# Substitutions in a nanobody against a Blastopirellula DUF4347 protein

Target, a DUF4347 domain-containing protein from Blastopirellula: MSYGQMILLTAADPWDLERLEAHLCADCEAEPEIGMLISSSPEGARFLELQWEDWAIAVVYESGDIVRQESAEIAQSFAEFREDQERIANCSQRIIVMASDDPEMEHFHDFALLIESLEKLPGAVLFDPENETFS

Starting nanobody (VHH), numbered sequentially along the chain: QVQLQESGGGLVQAGGSLRLSCAASRSNVIYPSMNWYRQPPGMQRELVATITLGGRTDYADSVKGRFTISRDRARNTVYLQMNSLKPEDTGVYYCNAEAYTFETVGLSDYWGQGTQVTVSS

This is the structural model for those sequences.
Amino acid sequence: MSYGQMILLTAADPWDLERLEAHLCADCEAEPEIGMLISSSPEGARFLELQWEDWAIAVVYESGDIVRQESAEIAQSFAEFREDQERIANCSQRIIVMASDDPEMEHFHDFALLIESLEKLPGAVLFDPENETFS
Amino acid sequence: QVQLQESGGGLVQAGGSLRLSCAASRSNVIYPSMNWYRQPPGMQRELVATITLGGRTDYADSVKGRFTISRDRARNTVYLQMNSLKPEDTGVYYCNAEAYTFETVGLSDYWGQGTQVTVSS
């Protein structure tokens, strides 16, 4: 079982991985067994990694025109009856959470705690692309 | 890793129809786009159709009005309905998906093995 979540950051104030790391450290809801640090892929893409003994989460921050275009599509298709549809449609920054495989569901609680912490970010809107639902 | 499995290819007469399917092996993975490409004999692979997360579709000019891309989101499956087939539509059809995965840490492209479509006169 892989876990994933998209979080649209609808507030105008810009974020980055360093601010996300500081927020998660201060909030202390998600407590990885090994640690949390900003890493880079071989292509130079930066991400925040939370590490347990045999499980991990990668958190990516994205912004710009492509994010705004996809946010507009998401809002049009899935936020039709939401009061914040236009705010969602204009969103130009987001977080993508990607977990390593957890076939026995031993880490679902750890994943949920991280999502709860990210939900506290200003203007955070949780979107599940698989089920096409907002929470 | 994301695995893509195509099906539905075959031999068909000109004017006929085929429906291709592509199943993605993993649920709970974010797929911003899923696409169909084709490679005609002796030619380069070309984009045929795209469907985005929000449901926007785009088509190559050569197939507009004849081909329709659609998605069953619950099954992570994309379809290509091909109507009014022409001999020029002959080729190997490949499924492609962009997906966010932990293993590559970010957005990556994944490809199926391809399915042969042959349109005879």

All structures and effects described here come from a model that predicts structure, and no binding has been measured.

## Trial 1: F102K

Replacing Phe102 in the nanobody's CDR3 with lysine is predicted to be severely damaging. The phenylalanine ring lies against the target's Ala56, Ile57, Ala58, Met98, Ala99 and Ser100, whereas the lysine variant cannot be placed reliably on the target. A charged amine is probably costly to bury in this largely nonpolar patch. The starting sequence remains the working design.

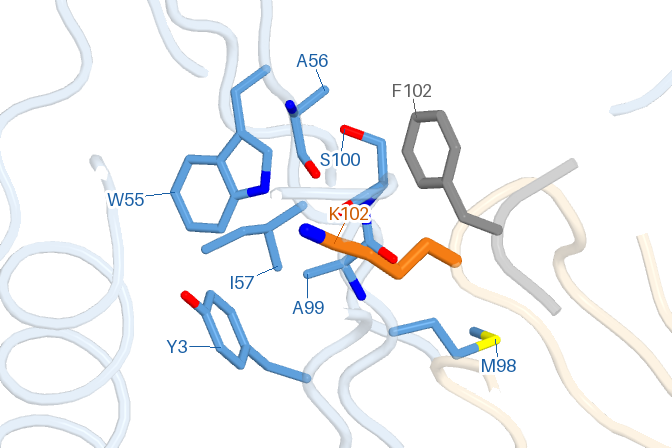
F102K laid onto the earlier design's pose near target Ala56, Ile57 and Met98, with the old side chain gray, the new one orange and target residues blue. The close-ups each come from a single predicted structure, whose polar contacts are dashed; only those that persist from model to model count as bonds in the text.

## Trial 2: P32W

With tryptophan in place of Pro32 in CDR1, predicted affinity is lower. Proline only grazes target Glu70, while tryptophan rests against it and reaches Met6, Arg94 and Ile96. However, the binder loses hydrogen bonds from Arg26 to target Ser2 and from Asn28 to target Glu130, and its Ile30 leaves target Met6. Fitting the large ring may disturb the rest of the loop. Pro32 stays.

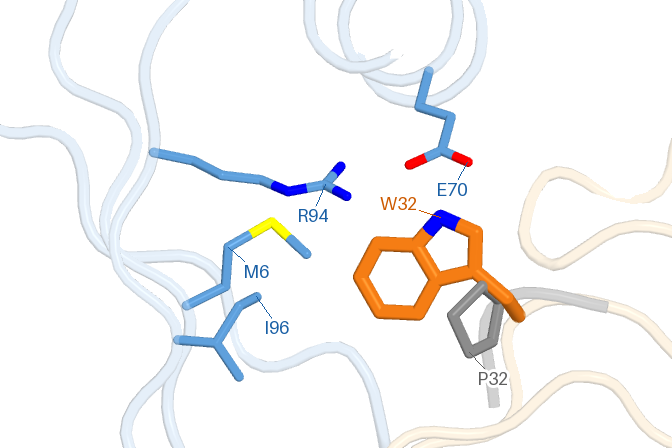
P32W beside target Met6, Glu70, Arg94 and Ile96.

## Trial 3: I30L

Changing Ile30 in CDR1 to leucine is predicted to destabilize the complex. Isoleucine touches target Gln5, Met6, Ile96 and Pro129; leucine keeps only Met6 and Pro129. The backbone hydrogen bond between binder Asn28 and target Glu130 also disappears. Since these side chains are equal in size, the position of the branch seems to matter. The substitution is dropped.

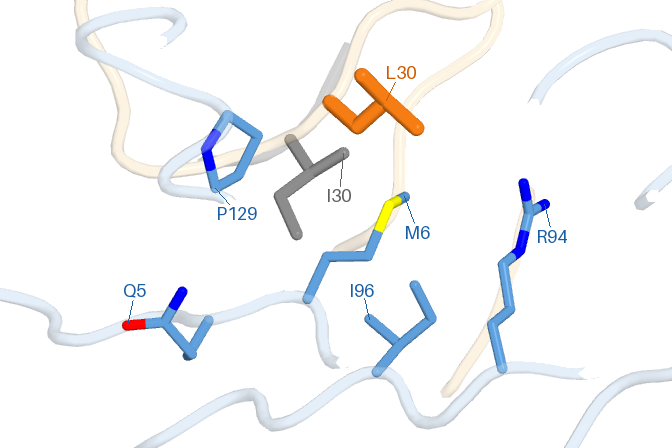
I30L among target Gln5, Met6, Ile96 and Pro129.

## Trial 4: F102Y/G106R

This trial puts tyrosine at 102 and arginine at 106, both in CDR3, and predicted affinity is much lower. In the working design, Phe102 covers the patch around target Ala58 and Met98, and Gly106 just brushes Met98. The variant has no dependable modelled arrangement. A buried hydroxyl or the replacement of a flexible glycine could be responsible, but the effects cannot be separated. Neither substitution is kept.

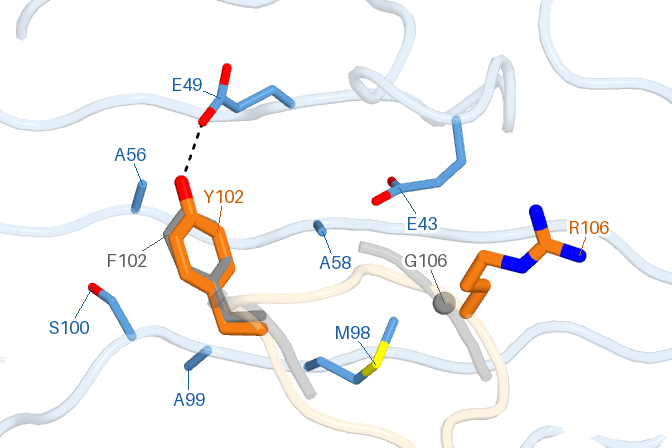
F102Y/G106R with target Glu43, Glu49, Ala58 and Met98.

## Trial 5: G54S

Serine at position 54 in CDR2 is predicted to be damaging. Gly54 makes a backbone hydrogen bond to target Ser77, which serine trades for a hydrogen bond and packing with target Glu73. Binder Ile30 also loses touch with target Met6. Glycine may let the loop approach the target's helix in a way that a side chain hinders, and it is retained.

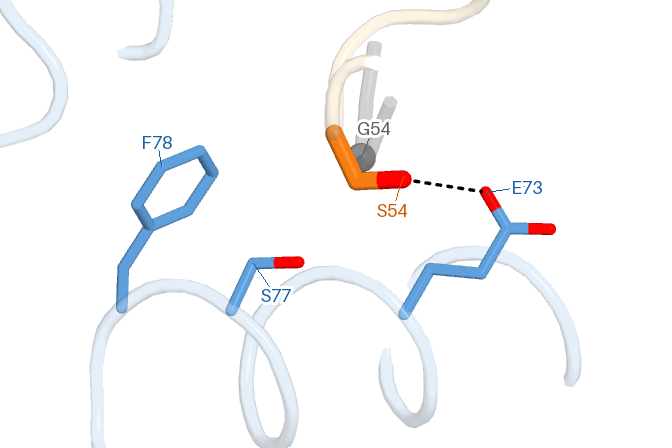
G54S next to target Glu73, Ser77 and Phe78.

## Trial 6: P32R

Arginine in place of CDR1's Pro32 is predicted to stabilize the complex. Where proline hardly reaches target Glu70, arginine lies against it and forms a salt bridge, although it also approaches the positively charged target Arg94.

Neighboring contacts shift too. Binder Arg26 exchanges its hydrogen bond to target Ser2 for a salt bridge with Glu130, binder Asn28 moves its hydrogen bond from target Glu130 to Asp101, and binder Ile30 swaps target Met6 for Gly4. The new charge pairs plausibly outweigh the repulsion. P32R enters the working design.

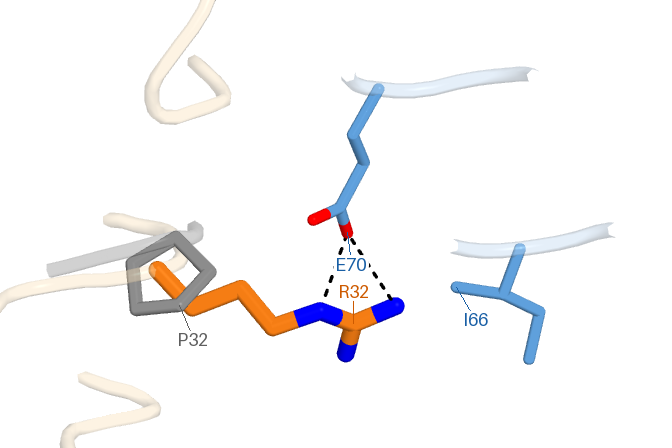
P32R with target Ile66 and Glu70.

## Trial 7: L53Y

Predicted affinity is far lower when Leu53 in CDR2 becomes tyrosine. Leucine sits against target Ile74 and Pro129. Tyrosine touches Ile74, Phe78 and Phe127 and hydrogen-bonds to the Pro129 backbone. Elsewhere, binder Arg26 and Arg71 lose their salt bridges to target Glu130 and Glu132, and binder Asn28 its bond to target Asp101. The ring appears to gain local contacts at the expense of the wider interface, so Leu53 stays.

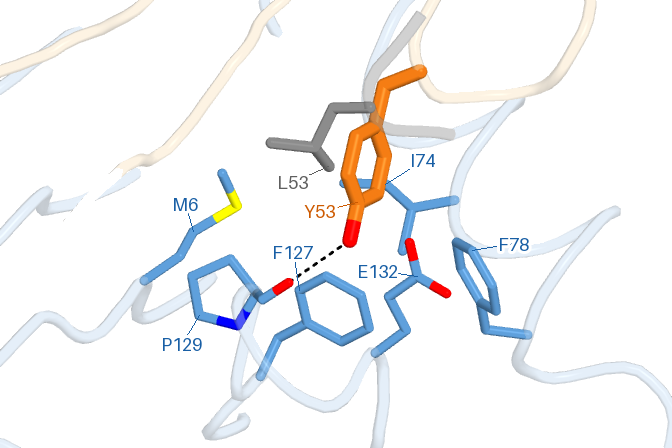
L53Y among target Ile74, Phe78, Phe127 and Pro129.

## Trial 8: T101W

Exchanging Thr101 in CDR3 for tryptophan is predicted to be tolerated, with no clear gain. Both residues make only glancing contact with target Met98, suggesting that this position contributes little to the interface. The hydrogen bond from binder Asn28 to target Asp101 is lost without evident cost. The working design keeps threonine.

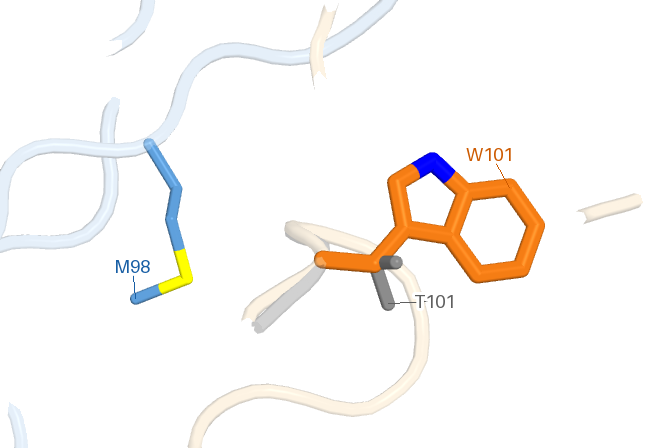
T101W near target Met98.

## Trial 9: L53I

Isoleucine at CDR2 position 53 leaves predicted affinity essentially unchanged. It preserves leucine's contact with target Pro129 and touches Glu70 instead of Ile74. Taken with the tyrosine result, this suggests that the site accepts a medium aliphatic side chain with either branching pattern. The substitution is not carried forward.

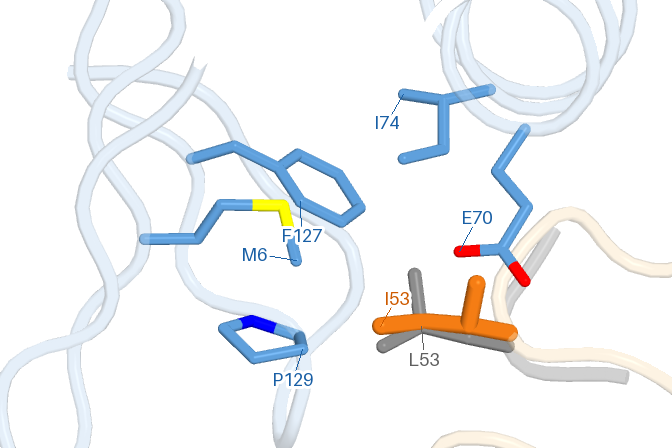
L53I with target Glu70, Ile74 and Pro129.

## Trial 10: R56S

Shortening Arg56 in CDR2 to serine is predicted to destabilize the complex. Both side chains lie against target Glu73, but arginine's salt bridge gives way to a hydrogen bond. Binder Arg71 also loses its salt bridge to target Glu132. A neutral hydroxyl is probably a weaker partner for this acidic helix, and Arg56 remains.

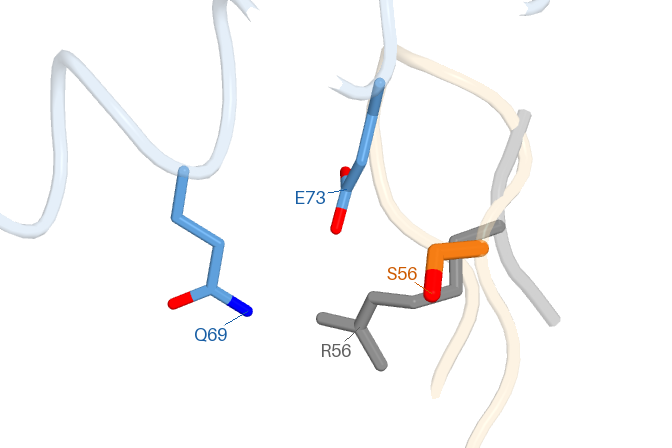
R56S beside target Gln69 and Glu73.

## Trial 11: F102M

Methionine at position 102 in CDR3 is predicted to be tolerated, on a par with phenylalanine. It retains the contacts with target Ala56, Ala58, Met98, Ala99 and Ser100, missing only Ile57. Set beside the lysine trial, this implies that the patch needs nonpolar bulk more than an aromatic ring. With no clear gain, Phe102 stays.

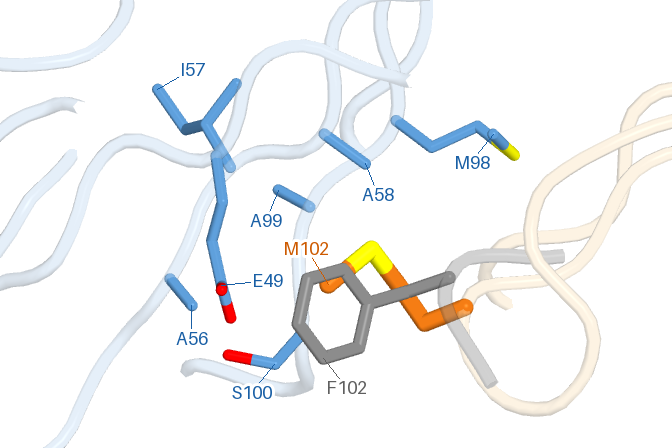
F102M with target Ala56, Ile57, Ala58 and Met98.

## Trial 12: G55R

Converting Gly55 in CDR2 to arginine is predicted to be advantageous. Glycine scarcely meets target Ser77, whereas arginine lies along target Phe78 and forms a salt bridge with Glu132. Binder Arg73 gains contact with target Asn131, while binder Leu53 leaves target Pro129 and binder Arg71 gives up its own bridge to Glu132. Arginine likely suits the spot because it offers both a long packing surface and a positive tip. G55R joins P32R in the working design.

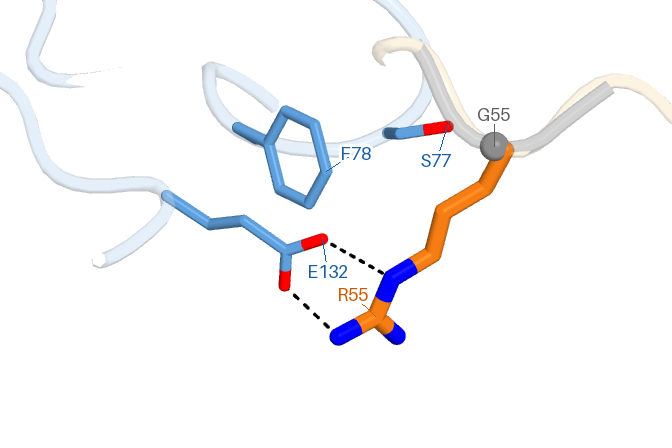
G55R near target Ser77, Phe78 and Glu132.

## Trial 13: G54N

Asparagine in place of CDR2's Gly54 is predicted to destabilize the complex greatly. It keeps the backbone hydrogen bond to target Ser77, adds a hydrogen bond to Glu73, and presses against Glu73 and Ile74. Yet binder Thr52 loses its hydrogen bond to Glu73, and binder Arg32 and Leu53 lose their packing with target Glu70 and Met6, respectively. As with serine, a side chain here seems to unsettle other contacts. Gly54 is kept.

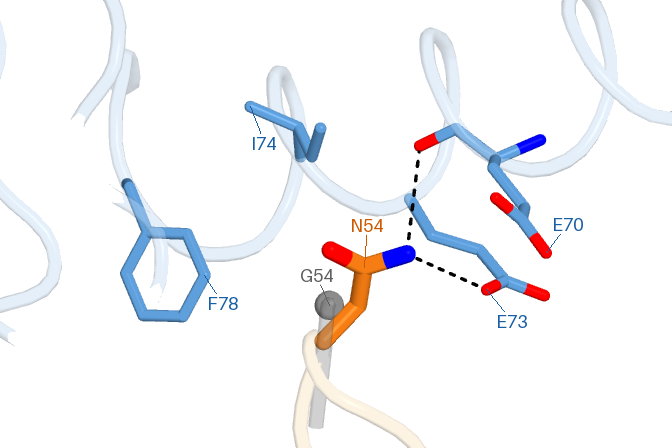
G54N alongside target Glu70, Glu73 and Ile74.

## Trial 14: I30R

With arginine replacing Ile30 in CDR1, predicted affinity is much lower. Isoleucine now contacts target Gly4 and Pro129, and arginine holds on to Gly4 alone. Binder Arg26 regains its hydrogen bond to target Ser2, but binder Leu53 parts from target Met6. The new charge finds no acidic partner and probably fits poorly in these nonpolar surroundings. The substitution is discarded.

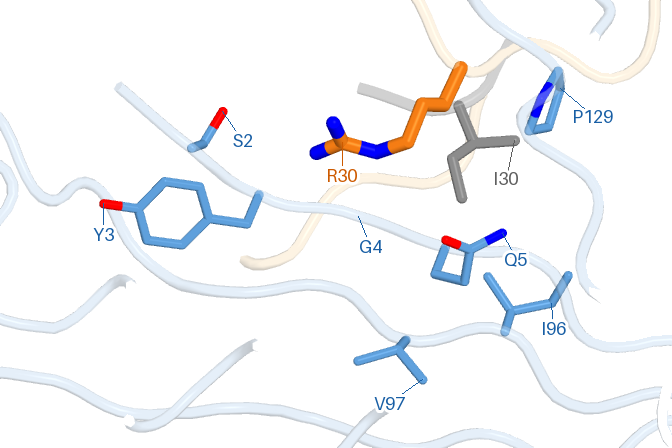
I30R with target Gly4, Gln5, Ile96 and Pro129.

## Trial 15: T52Y

Swapping Thr52 in CDR2 for tyrosine is predicted to be damaging. Threonine hydrogen-bonds to target Glu73, which tyrosine only skims. Both carry a hydroxyl, but tyrosine presumably holds it too far from the backbone to make the same bond. The working design keeps Thr52.

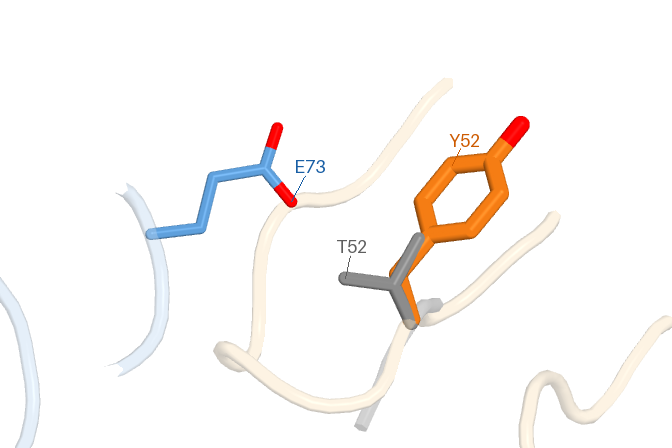
T52Y next to target Glu73.

## Trial 16: I30F/V105P

Phenylalanine at 30 in CDR1 together with proline at 105 in CDR3 gives a higher predicted affinity. Phe30 keeps isoleucine's contacts with target Gly4 and Pro129 and extends to Gln5, Met6, Ile96 and Met98. Pro105 keeps valine's contact with target Phe47 and adds Ser41 and Ala58. Binder Asn28 now touches target Ser2, while binder Arg73 leaves target Asn131.

Broader packing at either site could explain the gain, and proline may also stiffen CDR3. Neither substitution is tried alone, so their contributions are unresolved. Both are carried forward.

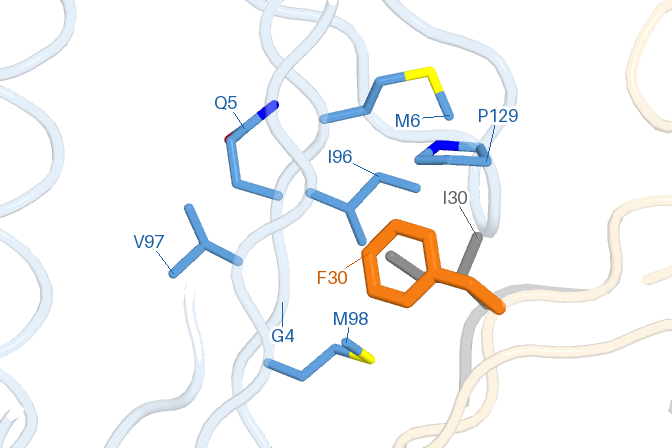
I30F among target Gly4, Gln5, Met6, Ile96, Met98 and Pro129.

## The final design: I30F/P32R/G55R/V105P

The best design overall has a confidently modelled interface, and its predicted affinity is far higher than that of the starting nanobody.

Final sequence: QVQLQESGGGLVQAGGSLRLSCAASRSNVFYRSMNWYRQPPGMQRELVATITLGRRTDYADSVKGRFTISRDRARNTVYLQMNSLKPEDTGVYYCNAEAYTFETPGLSDYWGQGTQVTVSS

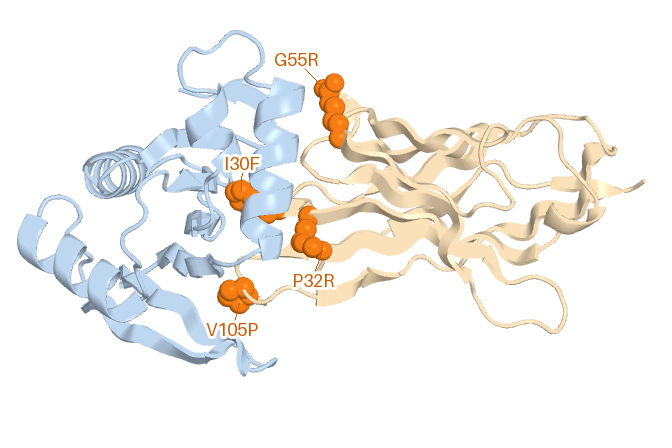
The whole final complex, with the target pale blue, the binder pale orange and side chains that differ from the start as orange spheres.

## What this target wants from a binder

Over the target's strands, the predictions favor nonpolar side chains. Binder position 102 takes phenylalanine or methionine against the patch around target Ala58 and Met98, and binder Phe30 and Pro105 are favored as a pair. Binder Tyr100, never varied, hydrogen-bonds to target Glu62 and Arg94 and rests on Ile96 and Met98.

Where a target glutamate is within reach, the predictions favor arginine: binder positions 32, 55 and 56 pair with target Glu70, Glu132 and Glu73, respectively, and framework Arg73 also meets Glu132. The nearby CDR2 positions do best with compact residues, namely threonine at 52, leucine or isoleucine at 53 and glycine at 54.

The predictions argue against positive charge at binder positions 30 and 102, leucine at 30, serine at 56, serine or asparagine at 54, and large aromatic rings at 32, 52 and 53. Several of these add contacts locally while others vanish elsewhere, so a substitution is best judged across the whole modelled interface.